# Mutating an antibody Fv against a phenylacetic acid degradation protein

The site on the phenylacetic acid degradation protein of Fervidicoccus fontis posed a problem of mixed chemistry. Exposed backbone and acidic side chains, which need polar partners when buried, lay among prolines and other nonpolar groups, and an antibody Fv had to accommodate both. All structures and effects on binding here were a prediction model's estimates, not measurements.

Target sequence: MSEAINKSEIREKIIEALKGVYDPEIPVNIYDLGLIYEIQVNDDMSVYIRMGLTTPFCPMVSSIVSVVEEEVEKKLSSLGFKKVYVDIDISKPWSAKMITKEGREQLKSIYGYDIVEEMIKREEEMMSSEKT

Starting Fv: VH: DVQLQESGPSLVKPSQTLSLTCSVTGDSVADYYWSWIRKFPGNRLEYMGYVYNPESYYYNPSLKSRISITRDTSKNQYYLDLNSVTTEDTATYYCANGWGDYWGQGTLVTVSA VL: DIVLTQSPATLSVTPGNSVSLSCRASQSVRTQIHWYQQKSHESPRLLIKAVSILESGIPSRFSGSGSGTDFTLSINSVETEDFGMYFCQQRNYFSVTFGGGTKLEIK

Structure prediction before any mutation:
Amino acid sequence: MSEAINKSEIREKIIEALKGVYDPEIPVNIYDLGLIYEIQVNDDMSVYIRMGLTTPFCPMVSSIVSVVEEEVEKKLSSLGFKKVYVDIDISKPWSAKMITKEGREQLKSIYGYDIVEEMIKREEEMMSSEKT
Amino acid sequence: DVQLQESGPSLVKPSQTLSLTCSVTGDSVADYYWSWIRKFPGNRLEYMGYVYNPESYYYNPSLKSRISITRDTSKNQYYLDLNSVTTEDTATYYCANGWGDYWGQGTLVTVSA
Amino acid sequence: DIVLTQSPATLSVTPGNSVSLSCRASQSVRTQIHWYQQKSHESPRLLIKAVSILESGIPSRFSGSGSGTDFTLSINSVETEDFGMYFCQQRNYFSVTFGGGTKLEIK
């Protein structure tokens, strides 16, 4: 008795799966890093995820994509979903400003200070010195 | 809307440096990754590389130390420099955003004695 | 490097018929295949992202399928505006590479 796909419920399951995937350099999951730009649940039982990276051409890109595909597929397999399409989008650079409140609090707990504020400051200093 | 416009010489002699400019309007060069892509005679495309800032850039290994991609945020432009060109570098050169999400009009550069 | 092989090199079709264009990767690119169209005297434009997702403004007669190493771009009921070059692109590992292209031309 699930003739219609509840896309909102499927999206929440996808987000739950993504919160289990971690960045290799920053100890926060990729969702709370603000790396997930788009989640599309399709009528053909496929999922499209558009996401960024903290750095383009990260050596671990293939591994991260594999983990995303596997974790989302596992989360949705009992519901008949088979294909997950991951699109790495580097059109705009990632910024520490994209980190969620939850991600920022986790990083504070790990580092003992507001490291995200320091990251933002460094980004702003970098932009300023380049615009001499 | 973002617009990309290539400019530079249409003819370059072998062993010289090919220098092109991409002028960007509608967005700030500082906010995005910007790339160069070229199309050879015979329709082969090659992704040459991108720049974001002096610490974040990528060059196609096939071009090795011959290529430099730089930017000037005060002019809202970015640049391609390709050293020691040969006739095999004859191509249409495009500036583009990121992986090629959108492209400039392209400029044909011929390398000939 | 990952080599993308497109076939056929040239495909002649009468408008109204359907076609399929092949892109094969030398090793798995999972779902990191994108398709571009280039008409005469124009710049390339993105048609399809991540195997099967149409870019905004692209007609629904275009579709993509495949995974791993074998990918297909399909055009249902070709229109005269569709003639031109078609390229696949991968971005999965330390490189960005394009296929050699398929020229779609009027029969």

Binder residues carry H: or L: for the heavy or light chain, and target residues have no prefix. Numbering is sequential along each chain. Each step mutated the template, the best design up to that point.

## Step 1: L:Q32->R + L:N92->Q

L:Q32, in CDR-L1, hydrogen-bonded to the backbone of V86, while L:N92, in CDR-L3, grazed V61 and S62. According to the prediction, the pair made the binder worse at holding the target, and the template was kept.

L:R32 formed a salt bridge with E69, but L:Q92 found no stable partner. The V86 backbone lost its bonds to both position L:32 and L:T31, which the new charge pair may not have repaid. The mutations were not tested separately.

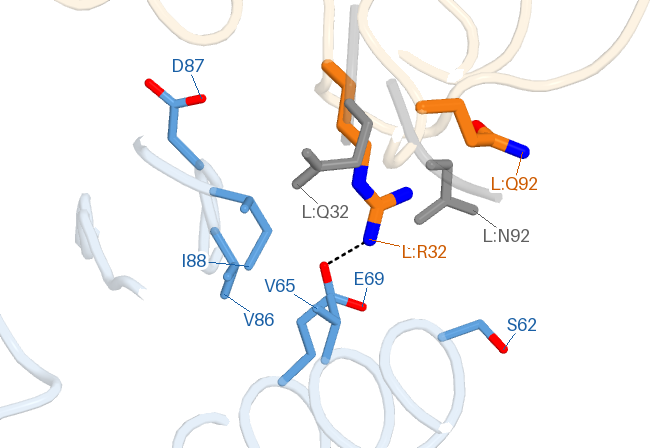
L:Q32->R + L:N92->Q near S62, E69 and V86, with old side chains in gray, new ones in orange and target residues in blue. Throughout, dashed lines are the polar contacts of just the one model drawn; a bond that most other predictions lack is treated as absent in the text.

## Step 2: H:Y32->D + L:F94->Y

H:Y32, in CDR-H1, lay against K92, and L:F94, in CDR-L3, against P59. Predicted binding was severely impaired, and the variant was discarded.

The model could not place it reliably, so no new contacts could be read. Both mutations made a packing residue more polar, but this step could not apportion the loss.

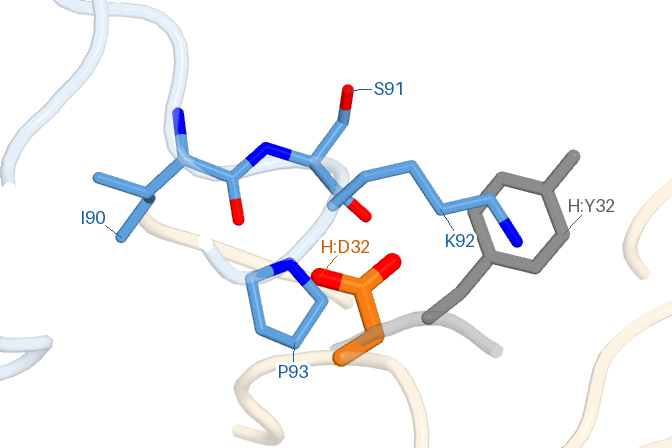
H:Y32->D beside I90, S91, K92 and P93.

## Step 3: H:P54->L + H:E55->I

In CDR-H2, H:P54 brushed E130 and H:E55 rested on M126. Relative to the template, the pair was predicted to strongly disfavor complex formation and was rejected.

H:L54 and H:I55 touched the same residues as their predecessors, so the contacts did not explain the loss.

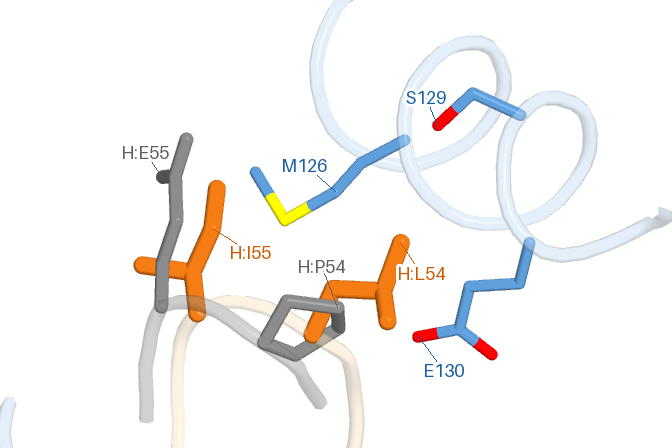
H:P54->L + H:E55->I near M126, S129 and E130.

## Step 4: H:P54->N

This mutation replaced only the proline at the edge of E130. Predicted binding stayed about level, and the template was unchanged.

H:N54 made no lasting contact. Proline itself therefore appeared dispensable, suggesting that step 3 had suffered from the leucine, the change at H:55, or their combination.

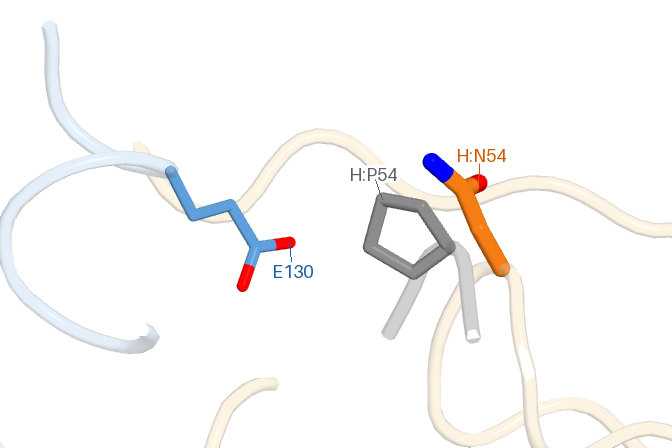
H:P54->N near E130.

## Step 5: L:S52->A

L:S52, in CDR-L2, made only glancing contact with Y85. The mutation left predicted affinity higher, and the variant became the template.

L:A52 packed against Y85, as did neighboring L:I53. A methyl group probably suited the aromatic ring better than a hydroxyl, which is costly to strip of water. Elsewhere, H:Y32 reached S91, L:Y93 reached S62, and L:K49 no longer sat near the like charge of R50.

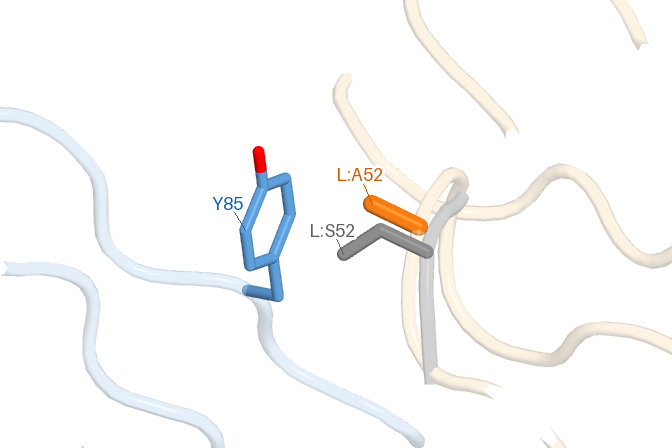
L:S52->A beside Y85.

## Step 6: L:R91->G + L:F94->L

In CDR-L3, L:R91 formed a salt bridge with D87 and L:F94 leaned on P59. This variant was predicted to bind less tightly than the template and was set aside.

Neither new residue held a steady contact, and H:W99 lost its hydrogen bond to the I88 backbone, among other changes. A new salt bridge between H:E55 and R122 evidently did not compensate. Removing the partner of D87 and shrinking the aromatic side chain could each have contributed.

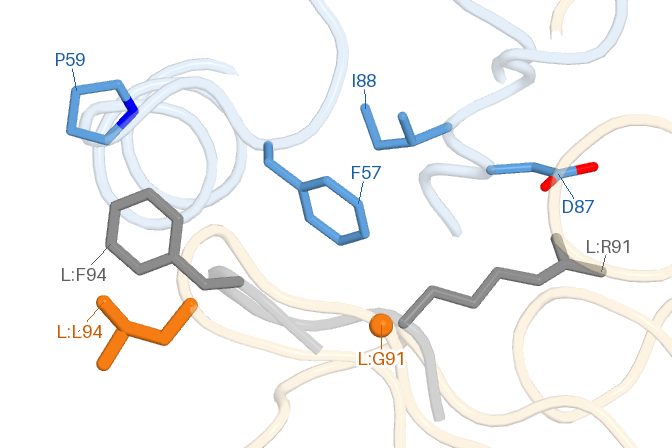
L:R91->G + L:F94->L near F57, P59, D87 and I88.

## Step 7: H:Y32->D

H:Y32, now mutated alone, covered S91 and K92 in the template. According to the prediction, the change made the binder far worse at holding the target, and it was not kept.

H:D32 only skimmed S91, K92 and P93, forming no salt bridge with the lysine. H:Y33 also lost K92, and H:W99 its bond to I88. This loop seemed to need a broad packing surface more than an opposite charge, and the aspartate could by itself have accounted for step 2.

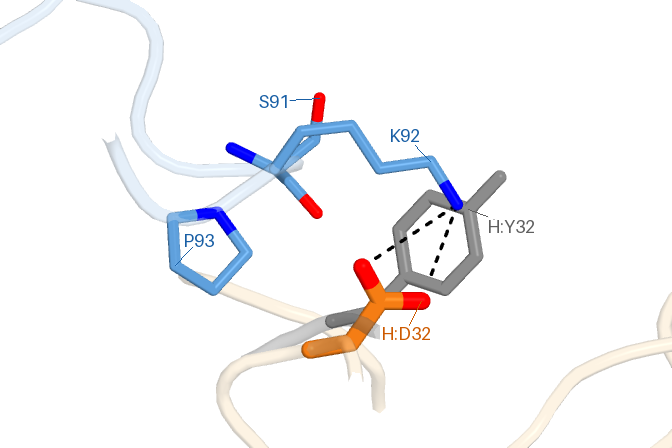
H:Y32->D beside S91, K92 and P93.

## Step 8: H:Y33->F

H:Y33, in CDR-H1, contacted P56, I90, K92 and P93, and its backbone hydrogen-bonded to that of S91. Modelled binding was impaired, so the tyrosine stayed.

H:F33 preserved the backbone bond and most of the packing but lost I90. The hydroxyl presumably extended the ring's reach enough to complete the fit.

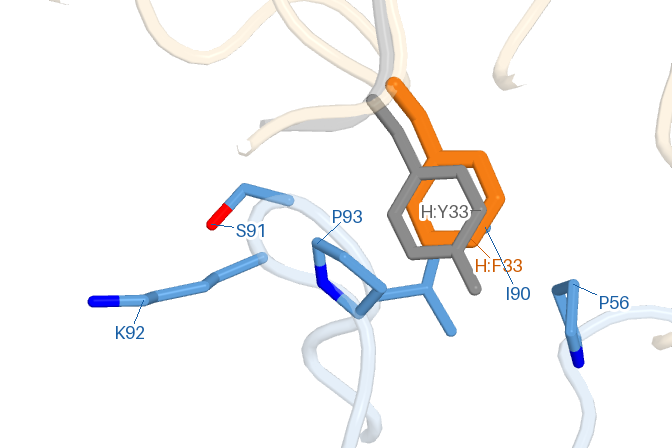
H:Y33->F among P56, I90, S91, K92 and P93.

## Step 9: L:Y93->Q

L:Y93, in CDR-L3, rested against S62. In the model, the mutation seemed to leave complex formation essentially unaffected, and the template stood.

L:Q93 hydrogen-bonded to S62 and packed against P59 and V61. These contacts may simply have offset the loss of the ring.

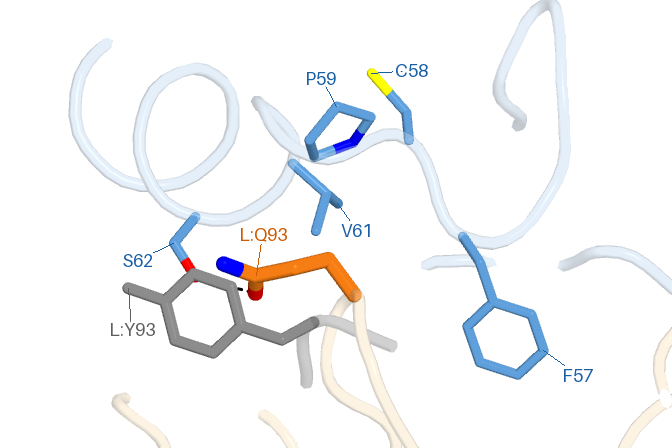
L:Y93->Q near F57, P59, V61 and S62.

## Step 10: H:W99->N

H:W99, in CDR-H3, packed against F57 and I90 and hydrogen-bonded to the I88 backbone. With asparagine, predicted binding rose, and the mutation joined L:S52->A in the template.

H:N99 lay along D89, I90 and S91, hydrogen-bonding to D89 and the I90 backbone. L:R91 gained contact with I90, and H:D101 was no longer close to the like-charged D89. A compact amide, able to donate and accept hydrogen bonds, probably matched this polar stretch better than the bulky indole, even though H:Y32 lost S91 and H:Y50 lost I90.

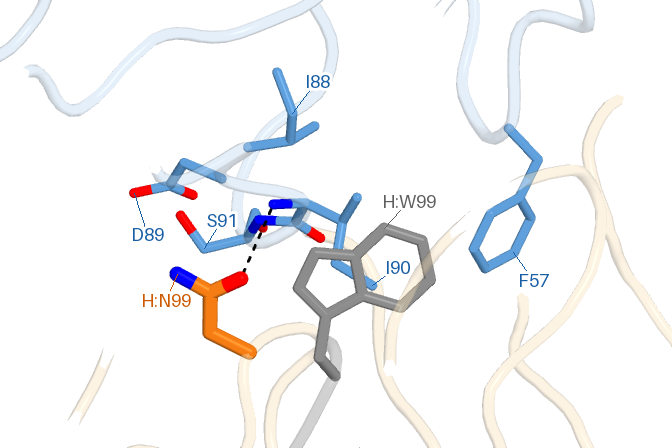
H:W99->N near F57, I88, D89, I90 and S91.

## Step 11: L:R30->H

L:R30, in CDR-L1, lay against S66 and formed a salt bridge with E69. The mutation left computed affinity about where it was and was not adopted at this step.

H-bonds from L:H30 to S62 and S66, with packing that extended to V65, replaced the salt bridge. The exchange appeared even, implying that this helix did not require a positive charge.

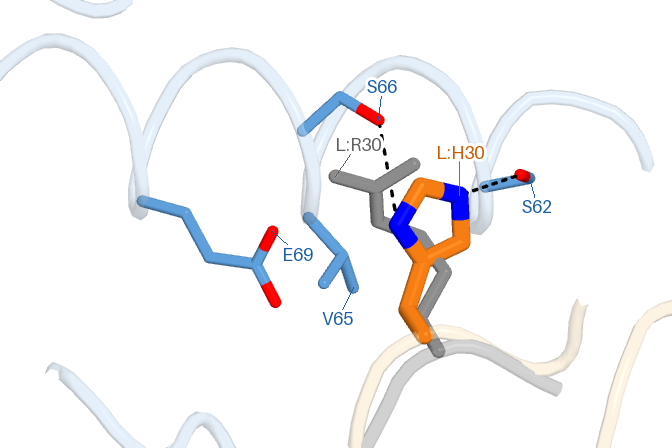
L:R30->H beside S62, V65, S66 and E69.

## Step 12: H:Y50->F

H:Y50, in CDR-H2, by now only lightly touched P56 and F57. The variant was predicted to bind about as tightly as the template, which was retained.

H:F50 packed against P56, F57 and I90, yet the closer contact brought no clear gain. Unlike that of H:Y33, this hydroxyl seemed to matter little.

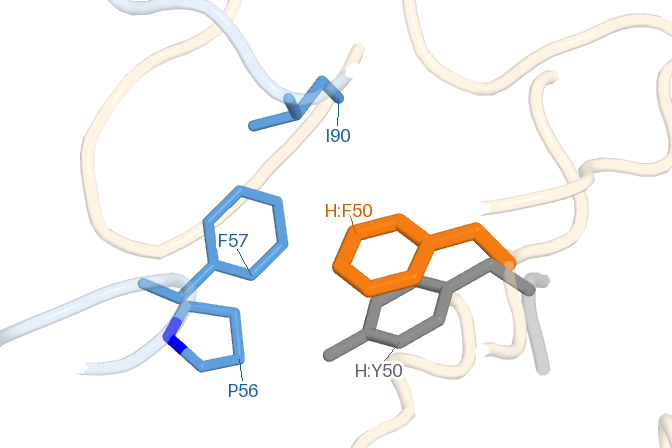
H:Y50->F near P56, F57 and I90.

## Step 13: L:R30->H + L:N92->L

L:R30 again started from its contacts with S66 and E69, while L:N92 scarcely reached V61. According to the prediction, the pair made the binder better at holding the target, and both mutations entered the template.

L:H30 hydrogen-bonded to E69 and to S62, including its backbone. L:L92 packed against V61, and L:Q32 and L:Y93 gained contacts with D87 and S62, respectively. Because histidine alone had been neutral, the leucine's nonpolar contact was the likelier source of the gain, although it may have depended on the histidine.

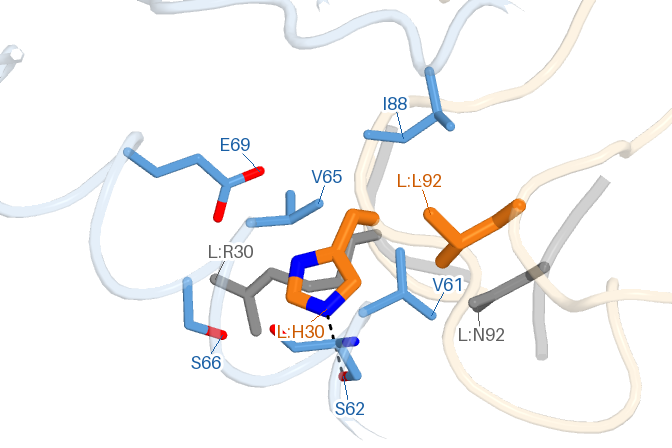
L:R30->H + L:N92->L near V61, S62, V65, S66 and E69.

## Step 14: L:L92->V

L:L92 sat against V61 in the template. Predicted binding was impaired by the mutation, so leucine was kept.

L:V92 had no persistent contact, and L:R91 lost a hydrogen bond to the I88 backbone, although L:Q32 regained one to V86. Nonpolar character alone seemed insufficient, as the shorter, beta-branched valine apparently could not reach V61.

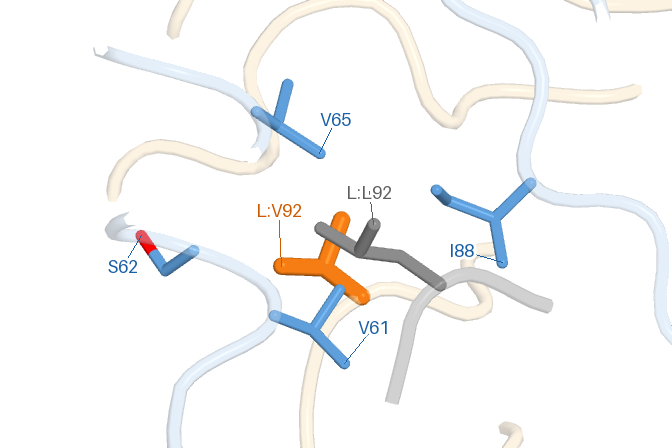
L:L92->V near V61, S62, V65 and I88.

## Step 15: L:R91->G + L:Y93->L

L:R91 paired with D87, hydrogen-bonded to the I88 backbone and packed against I90, while L:Y93 covered V61 and S62. Relative to the template, the mutations were predicted to strongly disfavor complex formation and were rejected.

The binder adopted a different pose, with the L:G91 backbone bonded to T55 and L:L93 against I115, E118 and M119. Both variants lacking L:R91 had fared worse, consistent with an anchoring role, but its removal was never tested alone.

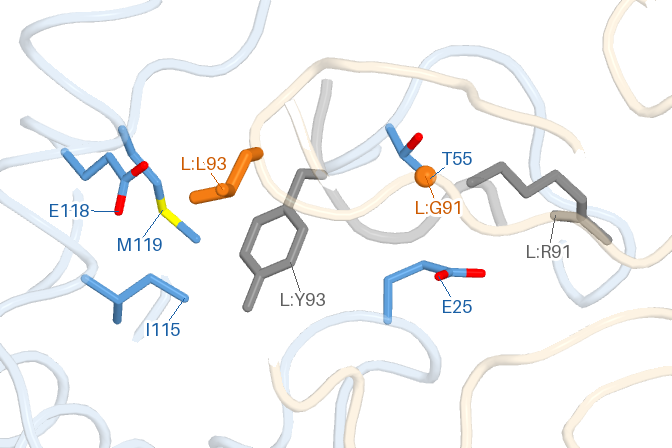
L:R91->G + L:Y93->L with the old binder laid onto the new pose, near E25, T55, I115, E118 and M119.

## The resulting design

The best design came from step 13 and carried H:W99->N + L:R30->H + L:S52->A + L:N92->L. It was predicted to bind far better than the starting Fv, with a confidently modelled interface.

Final Fv: VH: DVQLQESGPSLVKPSQTLSLTCSVTGDSVADYYWSWIRKFPGNRLEYMGYVYNPESYYYNPSLKSRISITRDTSKNQYYLDLNSVTTEDTATYYCANGNGDYWGQGTLVTVSA VL: DIVLTQSPATLSVTPGNSVSLSCRASQSVHTQIHWYQQKSHESPRLLIKAVAILESGIPSRFSGSGSGTDFTLSINSVETEDFGMYFCQQRLYFSVTFGGGTKLEIK

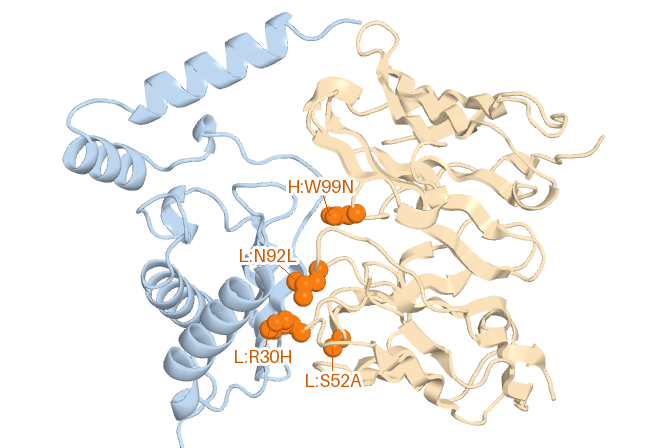
The final complex, with the target in pale blue, the binder in pale orange and the side chains that differ from the start as orange spheres.

## What the target asked of a binder

Along the loop from D89 to P93, the predictions favored tyrosines at H:32 and H:33 for packing and a small hydrogen-bonding amide at H:99. On the adjoining strand, they favored alanine at L:52 against Y85. Less directly, they supported keeping L:R91 opposite D87, and L:T31 and L:Q32 as backbone partners. At the helix, they favored a nonpolar side chain at L:92 long enough to reach V61, tested alongside L:H30.

The predictions tolerated arginine or histidine at L:30, glutamine at L:93, phenylalanine at H:50 and asparagine at H:54. They disfavored aspartate at H:32, loss of the H:Y33 hydroxyl, valine at L:92, the leucine and isoleucine pair at H:54 and H:55, and both combinations with glycine at L:91. New salt bridges did not rescue variants that gave up existing packing or backbone hydrogen bonds.